Side-chain variants of a minibinder against a Dermabacter HPt domain-containing protein

The target is an HPt domain-containing protein from Dermabacter, and the sequence used here may represent a single domain of it. The site is a long, mostly helical surface rich in leucine, valine and aromatic residues, together with a tryptophan-bearing loop and the methionine-containing N-terminal segment. Every structure and binding outcome described here is computed, not measured.

Target sequence: MGEGMDPAAVERLSELLRFNAESWRHAGQELHTLIGALSWKGPDAETFANHGHEVSAHLLTVSDMLRQLALALVEQAAEQRRASSAVR

Starting binder sequence: SEAEEIRREAAKLEEILENGQEAPRLFRRIIKAARAGDREEAARLLIKLGRVIEKTVRDLLGNKVERELLERILGIPQ

Modelled complex:
Amino acid sequence: MGEGMDPAAVERLSELLRFNAESWRHAGQELHTLIGALSWKGPDAETFANHGHEVSAHLLTVSDMLRQLALALVEQAAEQRRASSAVR
Amino acid sequence: SEAEEIRREAAKLEEILENGQEAPRLFRRIIKAARAGDREEAARLLIKLGRVIEKTVRDLLGNKVERELLERILGIPQ
Repeated sequence: MGEGMDPAAVERLSELLRFNAESWRHAGQELHTLIGALSWKGPDAETFANHGHEVSAHLLTVSDMLRQLALALVEQAAEQRRASSAVR
Repeated sequence: SEAEEIRREAAKLEEILENGQEAPRLFRRIIKAARAGDREEAARLLIKLGRVIEKTVRDLLGNKVERELLERILGIPQ
């Protein structure tokens, strides 16, 4: 019976999550690289770097969360497919 | 019903992700401003990016599957 999303729709949502996770991961890594490459000096430069490192870490954390959600959805779709196959 | 809840949560996640696409776009603008030496613009955009991240995290915490983990990792007040 069609309770919940069908497995293909769940898998498509998981792919969307992975795509977004990569975008956030890439942004976080590049922000970290940017801060390390800047030659700015002074208190405003230190403030920017400290804040930038914090934001970079948060971008990577969100990426990990999106990846974990994507994995959970893939596991849910696989469980639904197995439940359908077990019908005899 | 549980099926309706799952569909509602999936639609909510899609909306959260669509709204959150601002974050990668802001990041690209930060790089551009920083490389141009525009420190004030880079700092302003970084603050704005932080706000987008904070909103995205709040929206994800409304999704019970990941709530506890997100709060711990990001240090959001309990």

The binder has three helices. Helix 1 runs from target Met5 past Leu16 and Trp24 to Trp40. Helix 2 returns along target Phe48, Val55 and Leu59, and helix 3 lies against target Met65 and Leu69. Each variant is made from, and compared with, the best design so far, called the working design. Edits always refer to binder residues.

Leu69→Ile, in helix 3, has a neutral predicted effect. The leucine makes no steady contact with the target, whereas the isoleucine touches target Leu69 and Ala72. These added nonpolar contacts bring no evident advantage, and the starting sequence remains the working design.

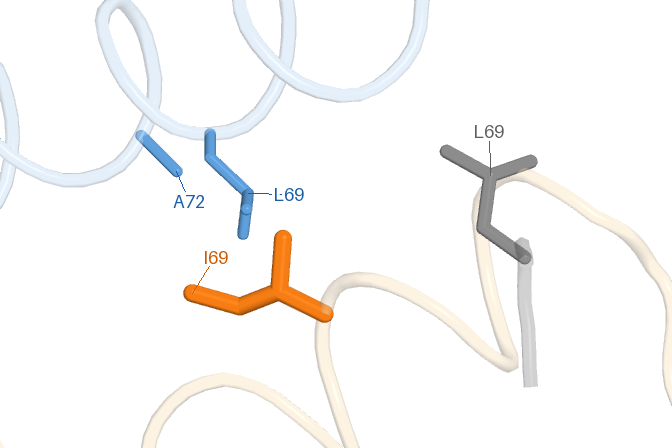
Leu69→Ile beside target Leu69 and Ala72, with the old side chain in gray, the new one in orange and target residues in blue. These views use one predicted model apiece and draw its polar contacts as dashes; the text counts only contacts that most of the models share.

For Ala42→Leu, in helix 2, the predicted effect is strongly negative. The alanine methyl group rests against target Phe48, and with leucine the binder can no longer be placed reliably on the target. The space beside the aromatic ring is probably too tight for a larger side chain, so alanine stays.

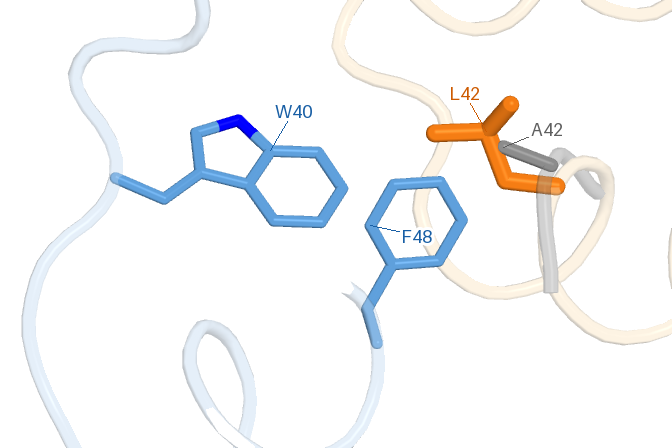
Ala42→Leu with target Trp40 and Phe48.

Ala3→Lys, near the start of helix 1, leaves the prediction essentially unchanged. Alanine only grazes target Glu3 and Gly4, and lysine only grazes Glu3. Despite the opposite charges, no salt bridge appears at this peripheral position, and the edit is not kept.

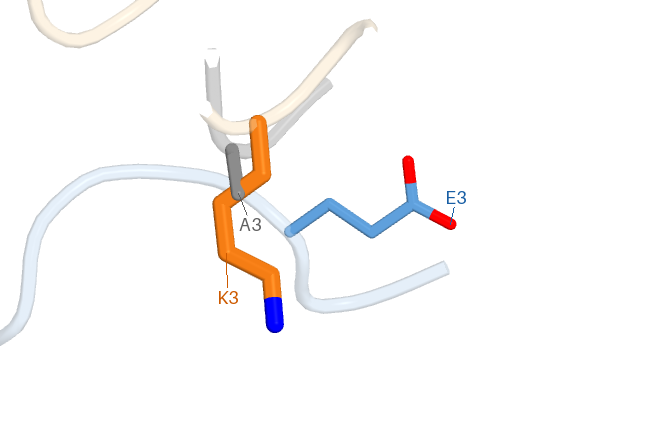
Ala3→Lys near target Glu3.

Leu17→Phe, in the middle of helix 1, has a negative predicted effect. Leucine nestles among target Leu16, Leu17, Asn20 and Leu66. Phenylalanine loses Leu16 from this group, and binder Ala10 separates from target Met5. The flat, rigid ring may fit less well than a branched aliphatic chain, and leucine is retained.

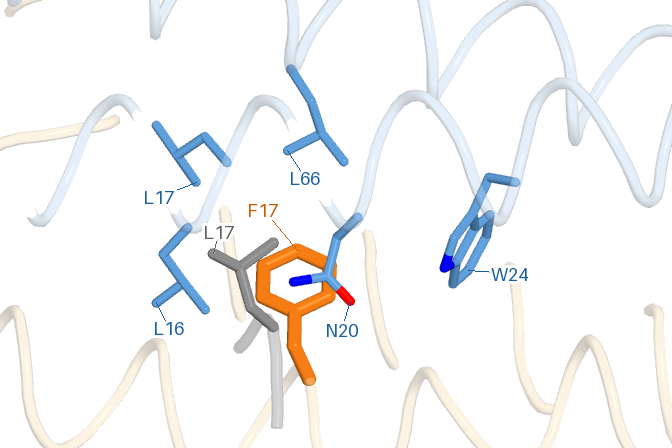
Leu17→Phe among target Leu16, Leu17, Asn20, Trp24 and Leu66.

With Arg39→Lys, at the start of helix 2, the predicted effect is negative. Arginine lies against target Trp40, donates a hydrogen bond to the backbone of target Lys41 and forms a salt bridge with target Asp44. Lysine keeps only the tryptophan contact. Positive charge alone apparently cannot replace the reach and hydrogen-bonding geometry of the guanidinium group, so arginine stays.

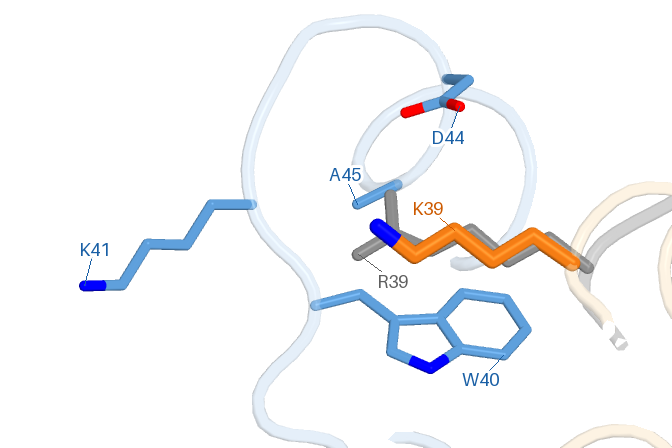
Arg39→Lys with target Trp40, Lys41, Asp44 and Ala45.

Ala34→Met, at the end of helix 1, is strongly negative in the prediction. Alanine sits against target Leu34 and Trp40, while methionine keeps Leu34 and exchanges Trp40 for Phe48. Binder Leu61 gains a contact with target Met65, but binder Ile6 loses target Met5 and binder Arg39 loses its hydrogen bond to target Lys41. The longer side chain may push the binder away from the loop, and the variant is set aside.

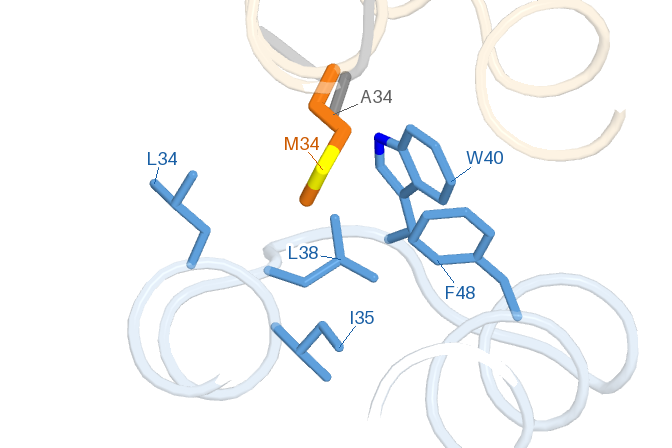
Ala34→Met among target Leu34, Ile35, Leu38, Trp40 and Phe48.

The predicted effect of Thr56→Ile, in helix 2, is negative. Both residues touch target Trp24, and binder Ala3 gains a contact with target Gly4, so the contacts do not explain the result. The smaller, more polar threonine is retained.

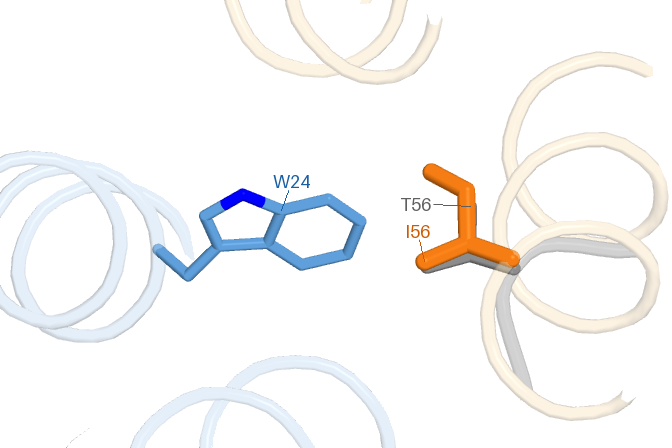
Thr56→Ile beside target Trp24.

Arg39→Trp has a strongly negative predicted effect. Where arginine engages target Trp40, Lys41 and Asp44, the tryptophan variant yields no dependable model of the complex and is dropped. A bulky, uncharged indole cannot form the salt bridge and is probably hard to accommodate against this loop.

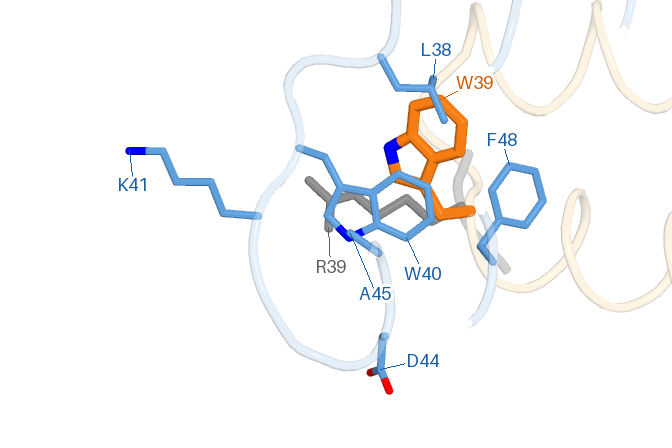
Arg39→Trp with target Leu38, Trp40, Lys41, Asp44 and Phe48.

For Leu17→Gln, the predicted effect is large and negative. Glutamine still touches target Leu17, Asn20 and Leu66 and adds a hydrogen bond to Asn20, but it loses target Leu16. The new bond probably does not repay the cost of burying a polar amide among leucines, and the working design is unchanged.

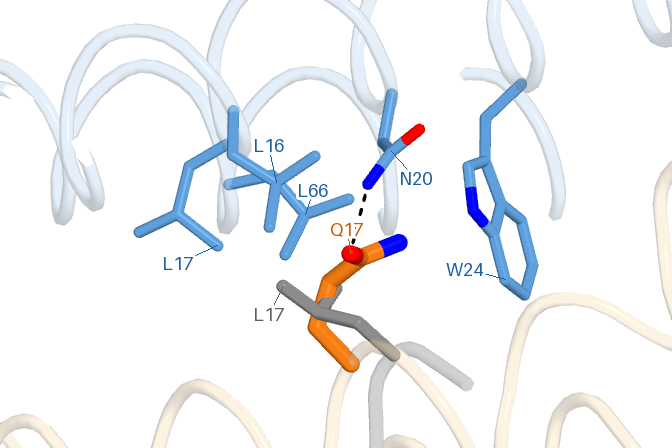
Leu17→Gln among target Leu16, Leu17, Asn20, Trp24 and Leu66.

Arg39→Phe gives a strongly negative prediction and is not kept. The arginine contacts with target Trp40, Lys41 and Asp44 give way to a complex whose arrangement is uncertain. Together with the tryptophan variant, this suggests that aromatic neighbours on the target do not make a position suitable for an aromatic residue.

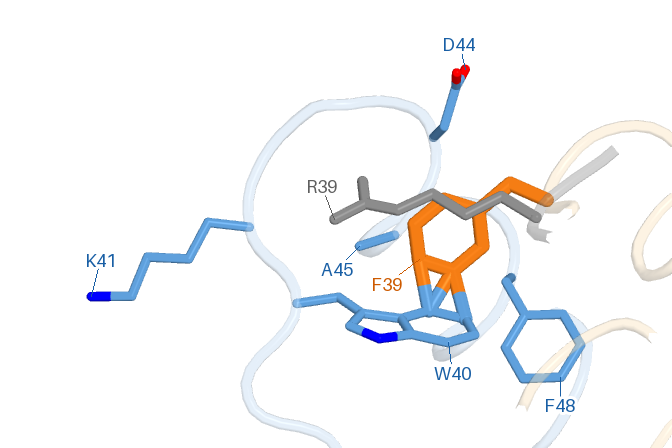
Arg39→Phe with target Trp40, Lys41, Asp44, Ala45 and Phe48.

Glu66→Leu, in helix 3, has a positive predicted effect. Both side chains lie against target Leu69, but the edit replaces a charged partner for that leucine with a nonpolar one. The better chemical match probably accounts for the gain, which comes even though binder Leu17 loses contact with target Leu66. This variant becomes the working design.

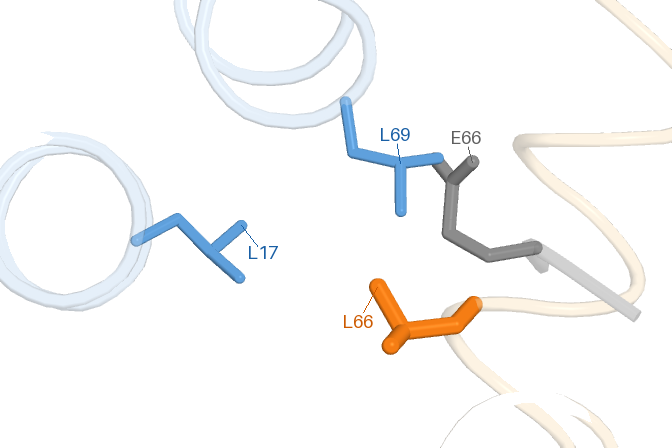
Glu66→Leu with target Leu17 and Leu69.

With Leu49→Phe, in helix 2, the predicted effect is strongly negative. In the working design the leucine touches target Val55, and phenylalanine also reaches target Leu59. Binder Val57 gains target Val62, while binder Ala23 loses target Trp24. The ring may act as a wedge that disturbs the neighbouring helix despite its wider reach, so leucine stays.

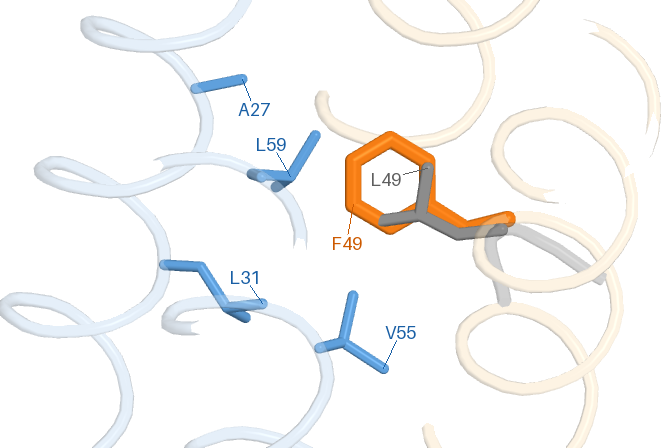
Leu49→Phe among target Ala27, Leu31, Val55 and Leu59.

Ala34→Leu has a large negative predicted effect. Leucine keeps the alanine contacts with target Leu34 and Trp40 and adds target Leu38 and Phe48. As with methionine, however, binder Arg39 loses its hydrogen bond to the backbone of target Lys41. Extra bulk again seems to prevent a close approach to the loop, and the edit is discarded.

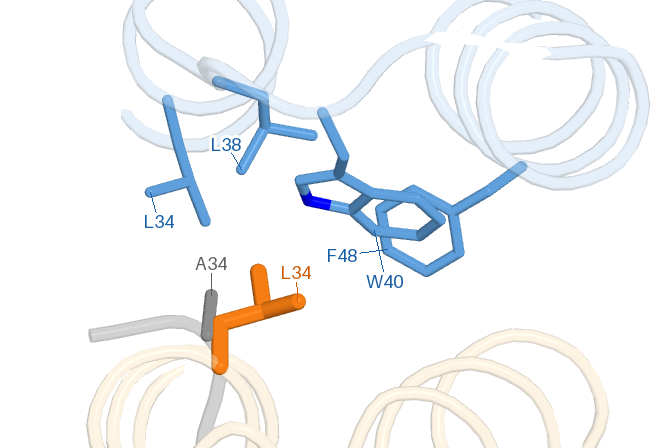
Ala34→Leu among target Leu34, Leu38, Trp40 and Phe48.

Arg39→Lys, now made in the working design carrying Glu66→Leu, is strongly negative in the prediction. Here arginine touches target Trp40 and bonds to the backbone of target Lys41 without the earlier salt bridge, and lysine keeps only Trp40. The advantage of arginine, which is retained, therefore seems not to depend solely on pairing with target Asp44.

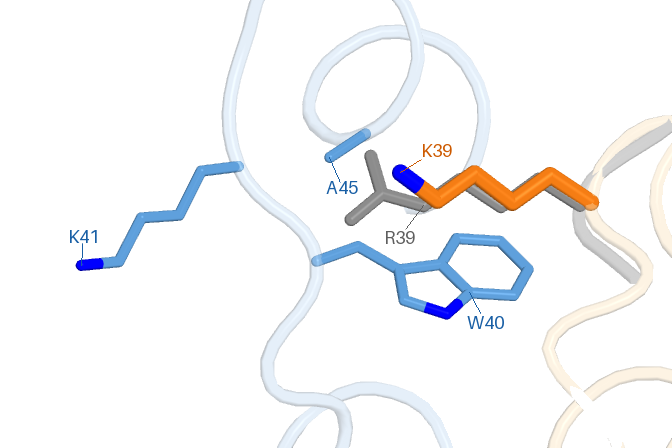
Arg39→Lys with target Trp40, Lys41 and Ala45.

For Glu68→Ile, in helix 3, the predicted effect is positive. Glutamate has no consistent partner on the target, whereas isoleucine meets target Met1. Binder Leu69 also comes against Met1, binder Arg72 forms a hydrogen bond to target Gln76, and binder Leu17 regains target Leu66. A nonpolar patch on helix 3 plausibly gives the terminal methionine somewhere to settle. The edit joins Glu66→Leu in the working design.

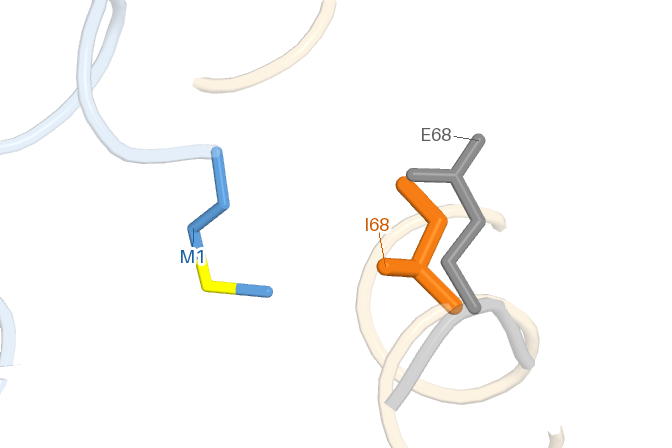
Glu68→Ile beside target Met1.

Leu17→Lys has a negative predicted effect. Lysine keeps target Leu16 but gives up target Leu17, Asn20 and Leu66. Binder Ile6 also loses target Met1 and Met5, and binder Ala10 loses Met5. Elsewhere, the backbone of binder Gly20 gains a hydrogen bond to target Trp24, and binder Ile53 and Leu60 reach target His58 and Leu66, respectively. These gains apparently do not offset placing a charge at a largely nonpolar patch, and leucine stays.

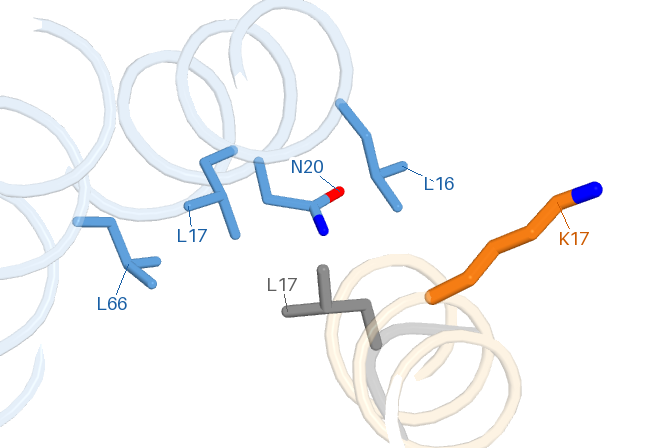
Leu17→Lys among target Leu16, Leu17, Asn20 and Leu66.

The predicted effect of Ile53→Tyr, in helix 2, is strongly negative. Isoleucine contacts target Trp24 and Leu59, while tyrosine keeps Trp24 and trades Leu59 for His58 and Val62. Binder Ile47 loses target His51, and binder Ile68 loses target Met1. These distant losses suggest that the long phenolic side chain alters how the binder sits, and the variant is not carried forward.

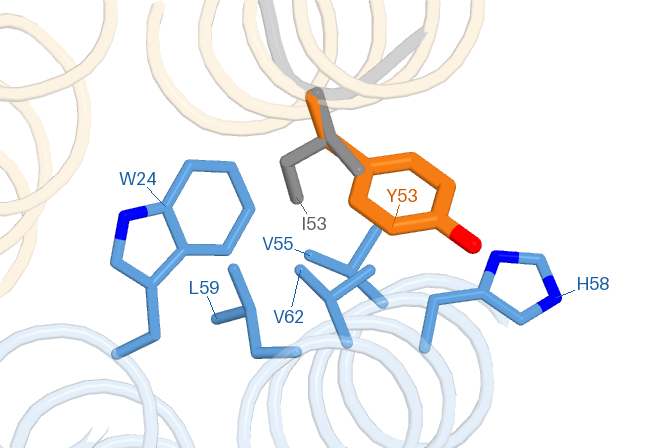
Ile53→Tyr with target Trp24, Val55, His58, Leu59 and Val62.

Ala34→Trp gives a strongly negative prediction. The indole adds target Leu38 and Phe48 to the existing Leu34 and Trp40 contacts, but binder Arg39 loses its hydrogen bond to target Lys41 and binder Leu70 loses target Met65. Methionine, leucine and tryptophan differ in shape yet fare alike, which points to size as the problem. Alanine is retained.

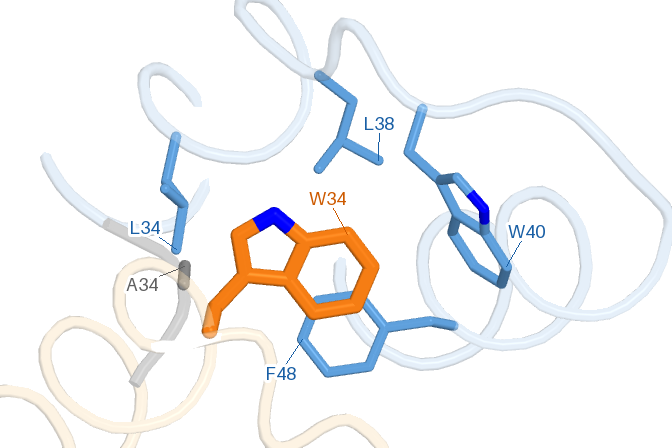
Ala34→Trp among target Leu34, Leu38, Trp40 and Phe48.

With Phe27→Val, in helix 1, the predicted effect is positive. Phenylalanine touches target Ala27, Glu30 and Leu31, and valine keeps Ala27 and Leu31. Around it, binder Pro24 gains target Ala27, binder Ile31 takes over the contact with target Glu30, and the backbone of binder Gly20 forms a hydrogen bond to target Trp24. The smaller side chain probably lets helix 1 lie closer to the target. The edit enters the working design.

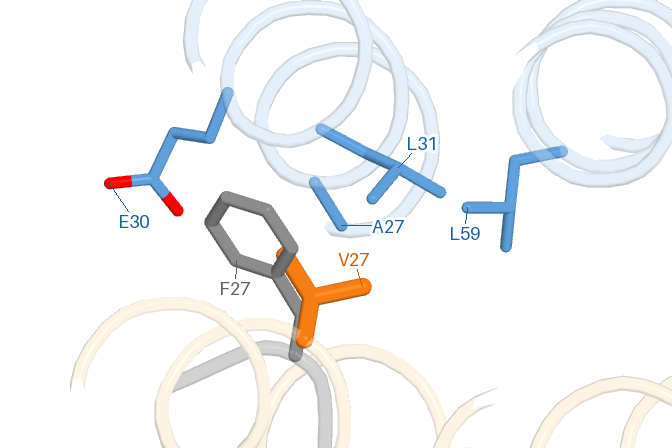
Phe27→Val with target Ala27, Glu30, Leu31 and Leu59.

The best design overall carries Phe27→Val + Glu66→Leu + Glu68→Ile. Relative to the start, the combined predicted effect is strongly positive, and the interface is modelled with confidence.

Final binder sequence: SEAEEIRREAAKLEEILENGQEAPRLVRRIIKAARAGDREEAARLLIKLGRVIEKTVRDLLGNKVLRILLERILGIPQ

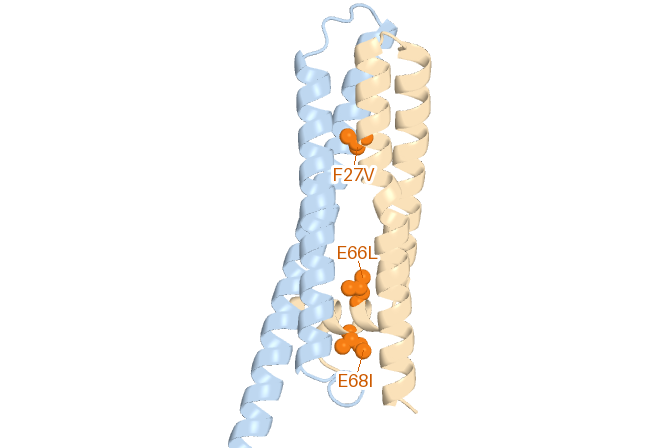
The whole final complex, with the target in pale blue, the binder in pale orange and the side chains from Phe27→Val + Glu66→Leu + Glu68→Ile as orange spheres.

The predictions favor a binder that covers this site with a closely fitting, largely aliphatic surface. In the body of the interface, they favor leucine at binder position 17 against target Leu16, Leu17 and Leu66, leucine at 49 against target Val55, and isoleucine at 53 against target Trp24 and Leu59. Valine is preferred to phenylalanine at 27, and threonine to isoleucine at 56. On helix 3, nonpolar residues are preferred to glutamate, with leucine at 66 facing target Leu69 and isoleucine at 68 facing target Met1.

Near target Trp40 and Phe48, the predictions favor alanine at binder positions 34 and 42 and arginine at 39. Arginine outperforms every replacement tried, although its polar contacts vary between models and only the Trp40 contact persists in the final one. For predicted binding, the changes to avoid are added bulk at 34 or 42, aromatic rings at 17, 39, 49 or 53, lysine at 39, and polar or charged side chains at 17, even when they offer new contacts.